Q: What is the target?

A: A histidine phosphatase family protein from an uncultured Litoreibacter species, or possibly one domain of it. Structures and binding effects here are all computed, not measured.

Q: The target sequence is: MTIHLIRHGQSEFNAAFTGAGDPMIFDAPLTELGQSQARATRARAAALGIEDILCSPLTRAIQTARLIFPQRQISVEPETREHLGHSCDIGISPSRLSRSFPDMTFDHLPQIWWHQGPENEYGVPVEPQDIFAARMARLARALHARQTRPLAVVCHGHVIRELTGIDPNNCDIVELTA

The starting binder, a 74-residue minibinder, is: MRISPEDLAVVADYVQRLLEGRVDDDDDEAVFALLDRIFRKYPVSQFYAIFASDPLEDAFFELLRRLHAYRQRH

Here is the predicted structure of the unmutated complex.
């Protein structure tokens, strides 16, 4: 009985990022390529027999989850959000999420559910590594405590790397062991 | 530090103008010089907490993009 971590498809932030600065694309959605990547992942995901689906409340993760698992119930888990490092890792309010995704539940989220703290030159509240590591330890315990398996978690690159040591490409599926 | 009513009014006015499409392609240098001074006084998070609602969020994000562009020129 396994836990599968899935990185979201290419986002508008991924496509714009050159490494020279923050392109200031908040809660970036999927590109057309990112949507194609997610659709192409359906067959692999179906073969895993997924019984329970979690995703991050960041728009790119929700879009990916809905494309990989069409017509499935998907639960939003805020602890699966990306390591806050750039503008795209700042989210939107539960009311705005409900308008964008009216068939999903967001009422368990606070108005601001991402990391808050000292801000960089772009106004981004960069999450310190020790705070992120503690959050990932809590997430790992919560994932292992879930009874329904196989479990899929649609999330982000730094989350998967922290939990597994593997640096995923967009829409890679990485097994969480131990 | 709480945002003064004067400073909040300036930010809110610009957010409203963005929401209504009442901003020019050409920057108003004086407006952004004032906005830059305001955003140096308070964490961005205080303004986001005020503007984190539909439909204001997208306009507020656009204000931040324009402020960043202004800062890059200055």
């Amino acid at each position: 009985m396994t836990i599968h971590l899935i990185r979201h498809g290419q986002s508008e932030f991924n496509a714009a990022f050159t490494g020279a600065g923050d392109p200031m694309i908040f809660d970036a959605p999927l590109t057309e390529l990112g949507q194609s990547q997610a659709r192409a992942t359906r067959a692999r995901a179906a073969a895993l027999g997924i019984e329970d689906i979690l995703c991050s409340p960041l728009t790119r993760a929700i879009q990916t989850a809905r494309l990989i698992f069409p017509q499935r119930q998907i639960s939003v888990e805020p602890e699966t959000r990306e390591h806050l490092g750039h503008s795209c890792d700042i989210g939107i309010s539960p009311s705005r999420l409900s308008r964008s995704f009216p068939d999903m539940t967001f009422d368990h989220l606070p108005q601001i559910w991402w990391h808050q703290g000292p801000e960089n030159e772009y106004g981004v509240p960069v999450e310190p590594q020790d705070i992120f590591a503690a959050r990932m330890a809590r997430l790992a315990r919560a994932l292992h405590a879930r009874q329904t398996r196989p479990l899929a978690v649609v999330c982000h690159g730094h989350v998967i790397r922290e939990l597994t040591g593997i640096d995923p490409n967009n829409c890679d599926i990485v097994e969480l062991t131990a | 530090m709480r945002i003064s009513p004067e400073d909040l009014a300036v930010v809110a006015d610009y957010v409203q103008r963005l929401l209504e499409g009442r901003v020019d392609d050409d920057d108003d240098e004086a407006v952004f010089a004032l906005l830059d001074r305001i955003f140096r006084k308070y964490p961005v998070s205080q303004f986001y907490a005020i503007f984190a609602s539909d439909p204001l969020e997208d306009a507020f994000f656009e204000l931040l993009r324009r402020l960043h562009a202004y800062r890059q020129r200055h």

Where is the site?

A: Mostly on target loops, including Met24, Phe26, Ile90 to Ser93 and residues from Gln111 to Pro125, plus a helix bearing Arg96 and Arg99. The binder meets it with helices 3 and 4 and their connecting loop. Each design mutates the running best binder and is compared with it.

Q: What does Arg65→Tyr do? This helix 4 arginine lies against target Met24 and hydrogen-bonds to its backbone.

A: Predicted affinity is lower, with no reliable pose. A rigid ring may fail to reproduce arginine's flexible reach.

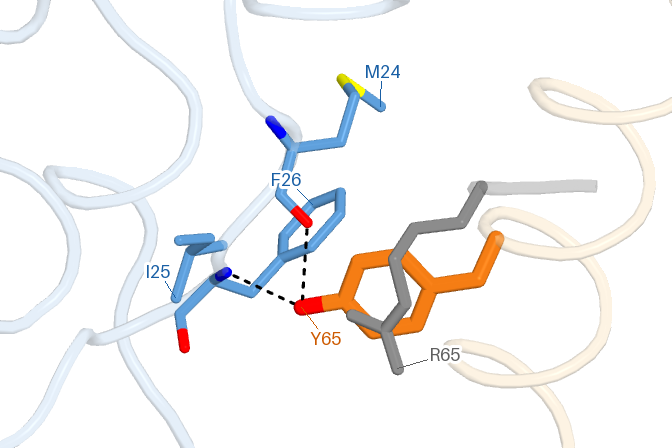
Arg65→Tyr near target Met24, Ile25 and Phe26, with the old side chain gray, the new one orange and target residues blue. These views use one predicted model apiece and draw its polar contacts as dashes; only those that persist from model to model count as bonds in the text.

Q: And Tyr48→Pro with Ala52→Gly? Tyr48, in helix 3, grazes target Ile112; Ala52, in the loop, makes a backbone hydrogen bond to target Gln111.

A: This design is predicted to bind more weakly, and its placement is uncertain. Proline could disrupt the helix, or glycine loosen the loop.

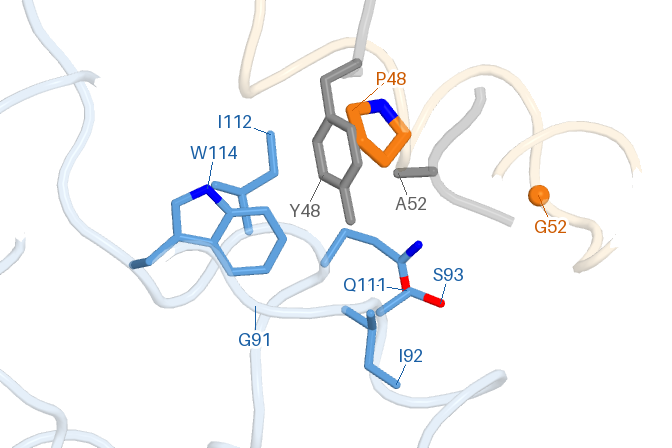
Tyr48→Pro and Ala52→Gly near target Gln111, Ile112 and Trp114.

Q: What if Ala52→Glu changes that Gln111-bonded position alone?

A: Predicted affinity is lower, and no clear binding mode emerges. A charged side chain may be costly to accommodate here.

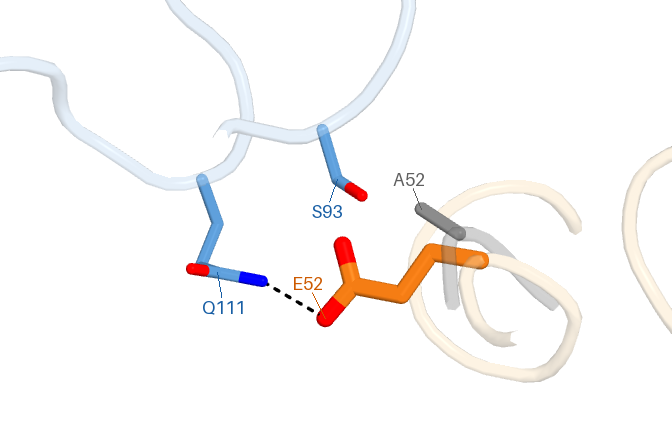
Ala52→Glu near target Ser93 and Gln111.

Q: How about Ala49→Tyr with Arg71→His? Ala49, in helix 3, bonds to target Gln111 through its backbone; Arg71, in helix 4, skims target Glu121.

A: The pair is predicted to bind more weakly, without a dependable pose. Tyrosine might crowd the target loop, but the effects cannot be separated.

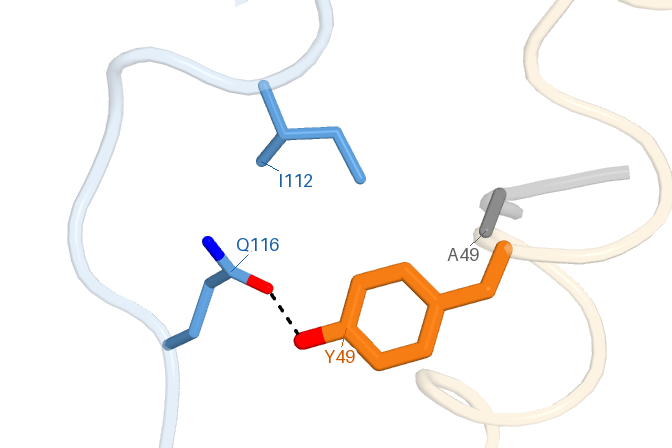
Ala49→Tyr near target Ile112 and Gln116.

Q: Tyr48→Phe with Ala49→Gln? The old residues brush target Ile112 and hydrogen-bond to target Gln111, respectively.

A: Predicted affinity is lower. With the pose unresolved, neither the lost hydroxyl nor the added amide can be blamed.

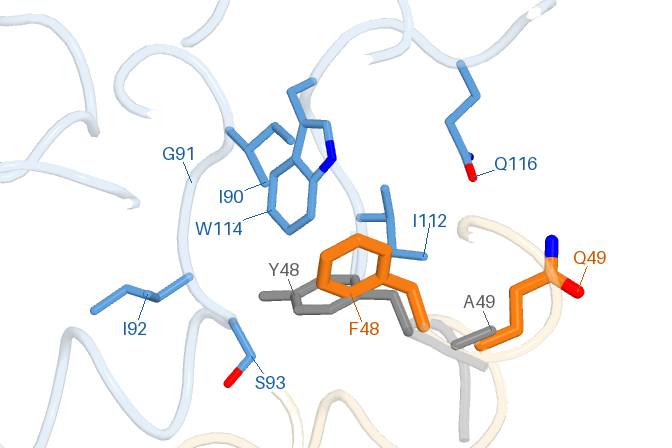
Tyr48→Phe and Ala49→Gln near target Ile112, Trp114 and Gln116.

Q: What about Phe61→Met with Arg71→Tyr? Phe61, in helix 4, rests on target Phe26, Ile90 and Ile92, while Arg71 just reaches target Glu121.

A: It is predicted to bind more weakly, in no settled orientation. That hydrophobic patch may prefer a flat ring, though the second mutation could contribute.

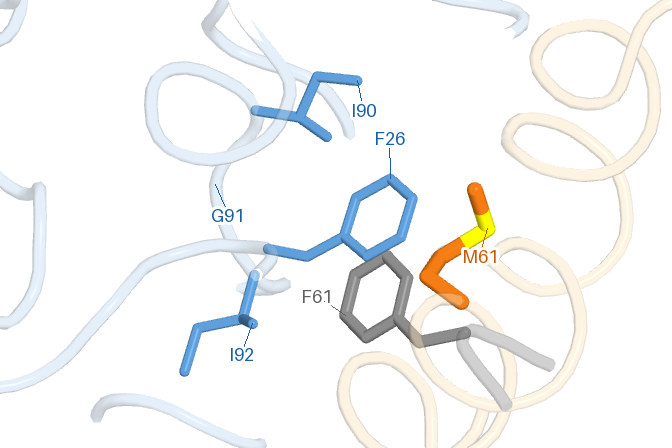
Phe61→Met, overlaid on the earlier design's pose, near target Phe26, Ile90 and Ile92.

Q: And Asp58→Gly with Leu64→Ile, both in helix 4? Asp58 forms a salt bridge with target Arg96, and Leu64 leans on target Phe26.

A: Predicted affinity is lower and the pose doubtful. Glycine cannot form that bridge, and both replacements favor helices less, so either could be responsible.

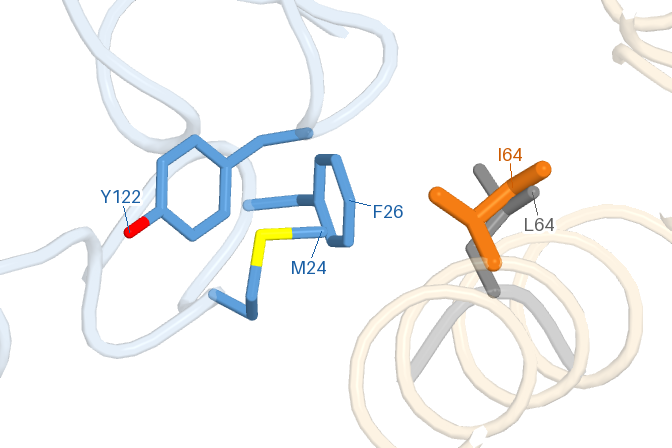
Leu64→Ile near target Met24, Phe26 and Tyr122.

Q: What does Ser45→Gln do? This helix 3 serine hydrogen-bonds to target Glu119 through both backbone and side chain.

A: It is predicted to bind more tightly and becomes the running best. Gln45 retains only the backbone bond, so the contacts do not explain the gain.

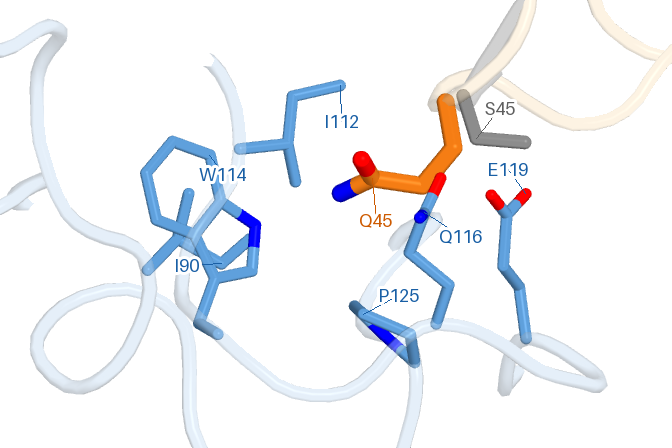
Ser45→Gln near target Trp114, Gln116 and Glu119.

Q: What about Ala49→Val? With Gln45 in place, Ala49 only grazes target Gln111 and Ile112.

A: Here predicted affinity is lower. Valine brushes Ile112 alone, adding no real packing, and its branching may suit the helix poorly.

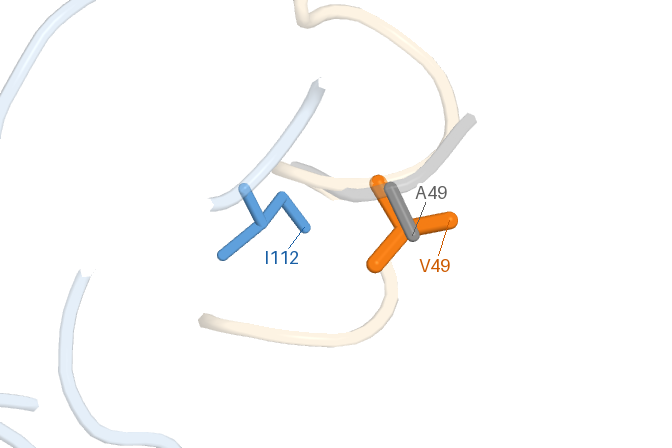
Ala49→Val near target Ile112.

Q: Asp54→Asn with Leu64→Val? Asp54, in the loop, forms a salt bridge with target Arg99; Leu64 contacts target Phe26.

A: This pair is predicted to bind more weakly. Asn54 lies against target Arg96 and Arg99 without the bridge, and Val64 only skims target Met24, Phe26 and Tyr122. Lost charge pairing and thinner packing probably outweigh a new hydrogen bond from binder Gln45 to target Trp114.

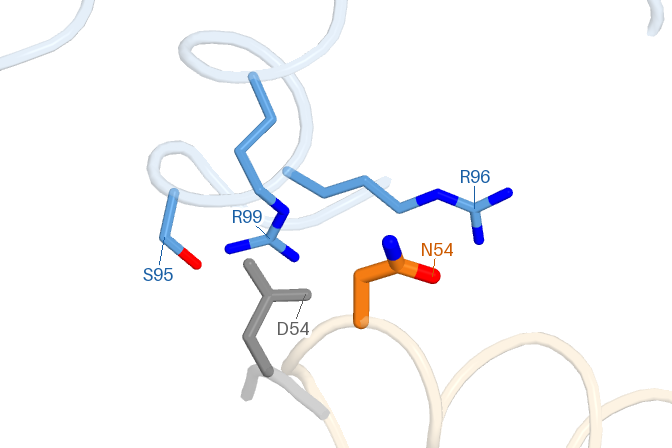
Asp54→Asn near target Ser95, Arg96 and Arg99.

Q: And Ala49→Leu with Arg65→Tyr? Ala49 lightly touches target Gln111 and Ile112, and Arg65 now just grazes target Met24.

A: Predicted affinity is much lower, with no trustworthy pose. Tyr65 was unfavorable alone in the starting binder, but leucine's share is unknown.

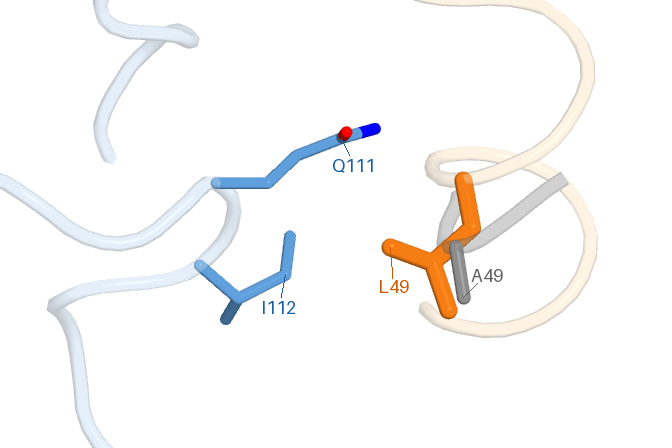
Ala49→Leu near target Gln111 and Ile112.

Q: What of Arg65→His with Arg71→Pro? These arginines have marginal contact with target Met24 and Glu121, respectively.

A: The design is predicted to bind far more weakly and cannot be placed reliably. Such light contacts hardly explain that; proline may distort the end of helix 4.

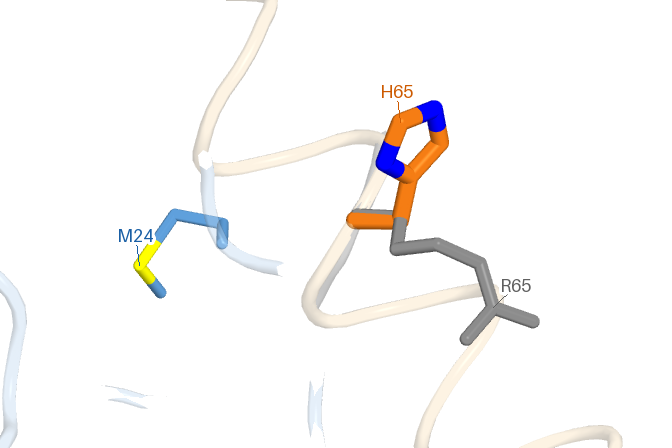
Arg65→His, overlaid on the earlier design's pose, near target Met24.

Q: How does Gln45→Glu fare? Gln45 bonds through its backbone to target Glu119.

A: Predicted affinity is far lower, and the pose becomes uncertain. The side chains are similar in shape, which suggests the new negative charge is repelled by Glu119.

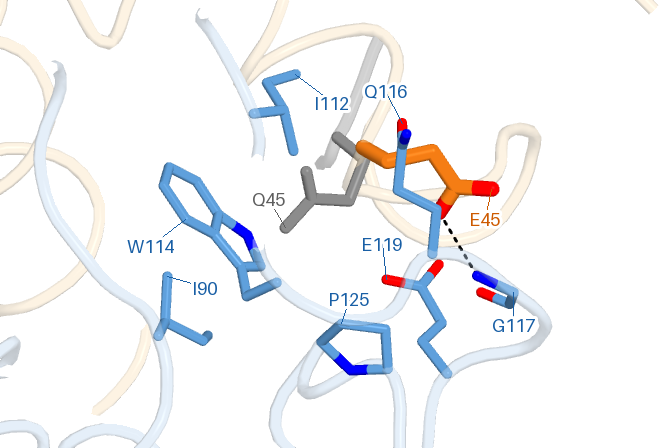
Gln45→Glu near target Trp114, Gln116 and Glu119.

Q: And Ala52→Val, where alanine's backbone bonds to target Gln111?

A: It is predicted to bind much more tightly and becomes the running best. Valine keeps that bond and nestles against target Ile112. Binder Gln45 gains a side-chain bond to target Glu119, and binder Arg65 settles on target Phe26. A compact hydrophobic group seems to suit this spot as charged glutamate did not.

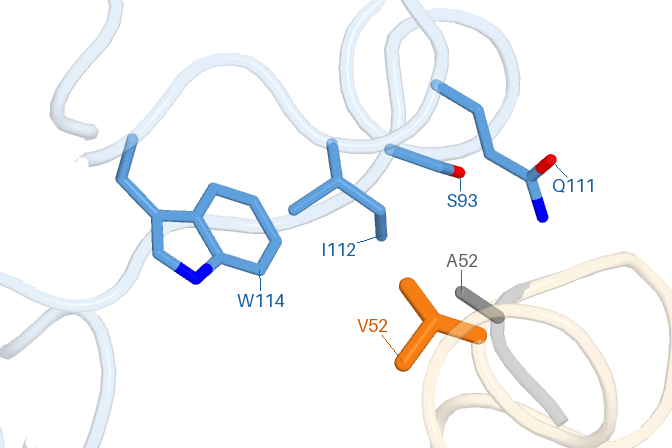
Ala52→Val near target Gln111, Ile112 and Trp114.

Q: What about Gln45→His with Glu57→Asp? Gln45 now hydrogen-bonds to target Gly117 and Glu119. Glu57, in helix 4, bonds to target Ser93's backbone and side chain and touches target Arg96.

A: Predicted affinity is lower. His45 keeps only the backbone bond to Glu119, and the shorter Asp57 trades Ser93 for a salt bridge with Arg96. Binder Tyr48 shifts from target Ile112 and Trp114 toward Ile90 and Gly123, and binder Val52 leaves Ile112. The new contacts apparently fail to compensate.

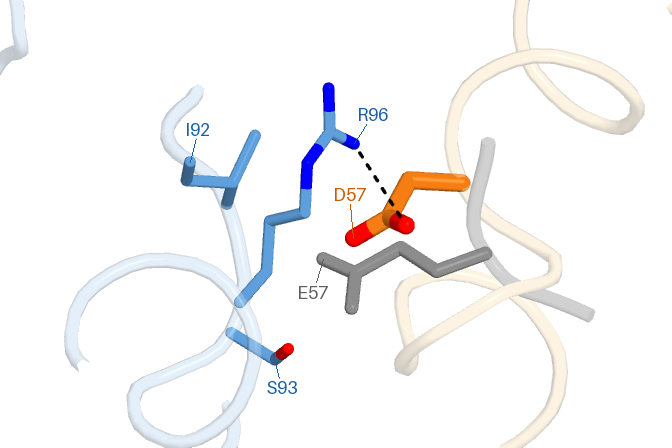
Glu57→Asp near target Ile92, Ser93 and Arg96.

Q: Glu57→Gln with Arg71→Ile? Glu57 holds target Ser93 and Arg96, while Arg71 brushes target Glu121.

A: This one is predicted to bind far more weakly. Gln57 abandons Ser93, bonding to target Arg96 and the Gly91 backbone and touching Ile92; Ile71 makes no lasting contact. Binder Tyr48 shifts as before, and binder Gln45 loses its side-chain bond to target Glu119. Ser93 may need glutamate's charge and reach together, though neither design isolates position 57.

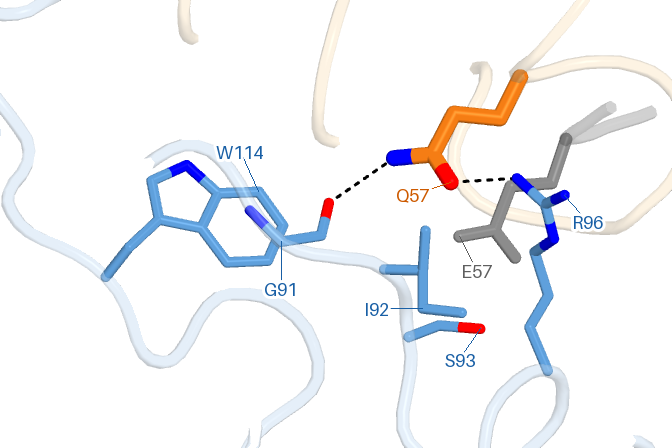
Glu57→Gln near target Gly91, Ser93 and Arg96.

Q: And Ala49→Gln with Phe61→Tyr? Ala49 grazes target Gln111, and Phe61 rests on target Phe26 and Ile90.

A: Predicted affinity is higher, making this the running best. Gln49 makes a backbone bond to Gln111. Tyr61 preserves the ring packing and adds a hydrogen bond to target Gly91's backbone, plausibly through its hydroxyl. Binder Val52 gains target Trp114 and binder Asp54 gains target Ser95, while binder Arg65 leaves Phe26. Neither mutation earns sole credit, and Gln49 also appeared in a pair with lower predicted affinity.

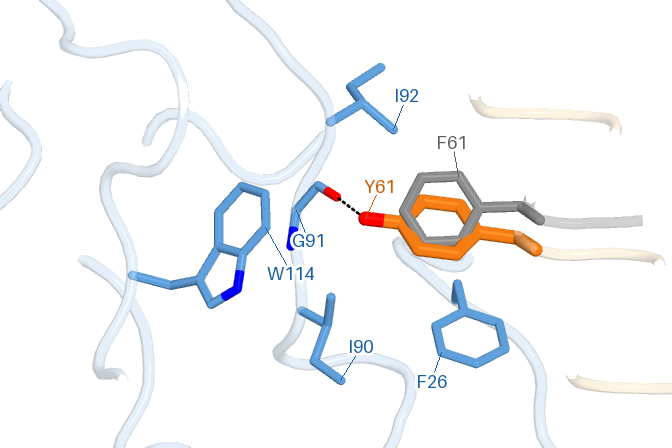
Phe61→Tyr near target Phe26, Ile90 and Gly91.

Q: Which design is best overall?

A: The one carrying Ser45→Gln, Ala49→Gln, Ala52→Val and Phe61→Tyr. Its predicted affinity is much higher than the starting binder's, and its modelled interface is confident.

Its sequence is: MRISPEDLAVVADYVQRLLEGRVDDDDDEAVFALLDRIFRKYPVQQFYQIFVSDPLEDAFYELLRRLHAYRQRH

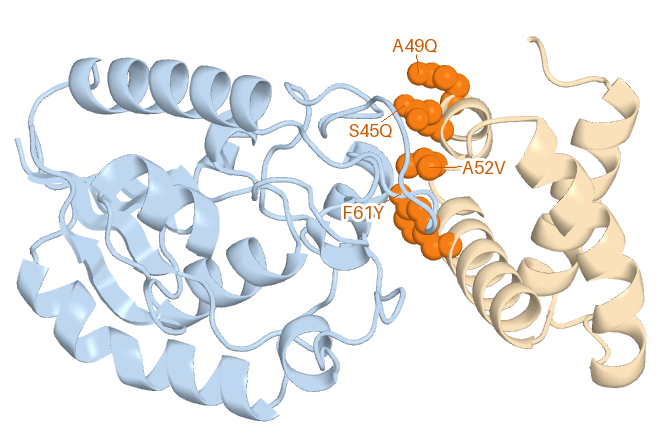
The final complex, with the target pale blue, the binder pale orange and side chains that differ from the start as orange spheres.

Q: What does this target want from a binder?

A: The predictions favor neutral glutamine at binder position 45, by target Glu119, and compact hydrophobic valine at 52, against target Ile112 and Trp114, where binder Tyr48 also packs. Binder backbone at 44, 45, 49 and 52 bonds to target Glu119 or Gln111.

Evidence from paired mutations more tentatively favors acids at binder 54 and 58 for target Arg99 and Arg96, glutamate at 57 for target Ser93, and tyrosine at 61 for target Phe26, Ile90 and Gly91. Binder Leu64 covers target Phe26, and binder His68, never varied, covers target Met24 and Tyr122.

The predictions disfavor glutamate at binder 45 or 52, valine at 49 and tyrosine at 65. Helix prolines, large hydrophobic residues at 49 and replacements for Arg71 also look risky, though each appears only alongside another mutation.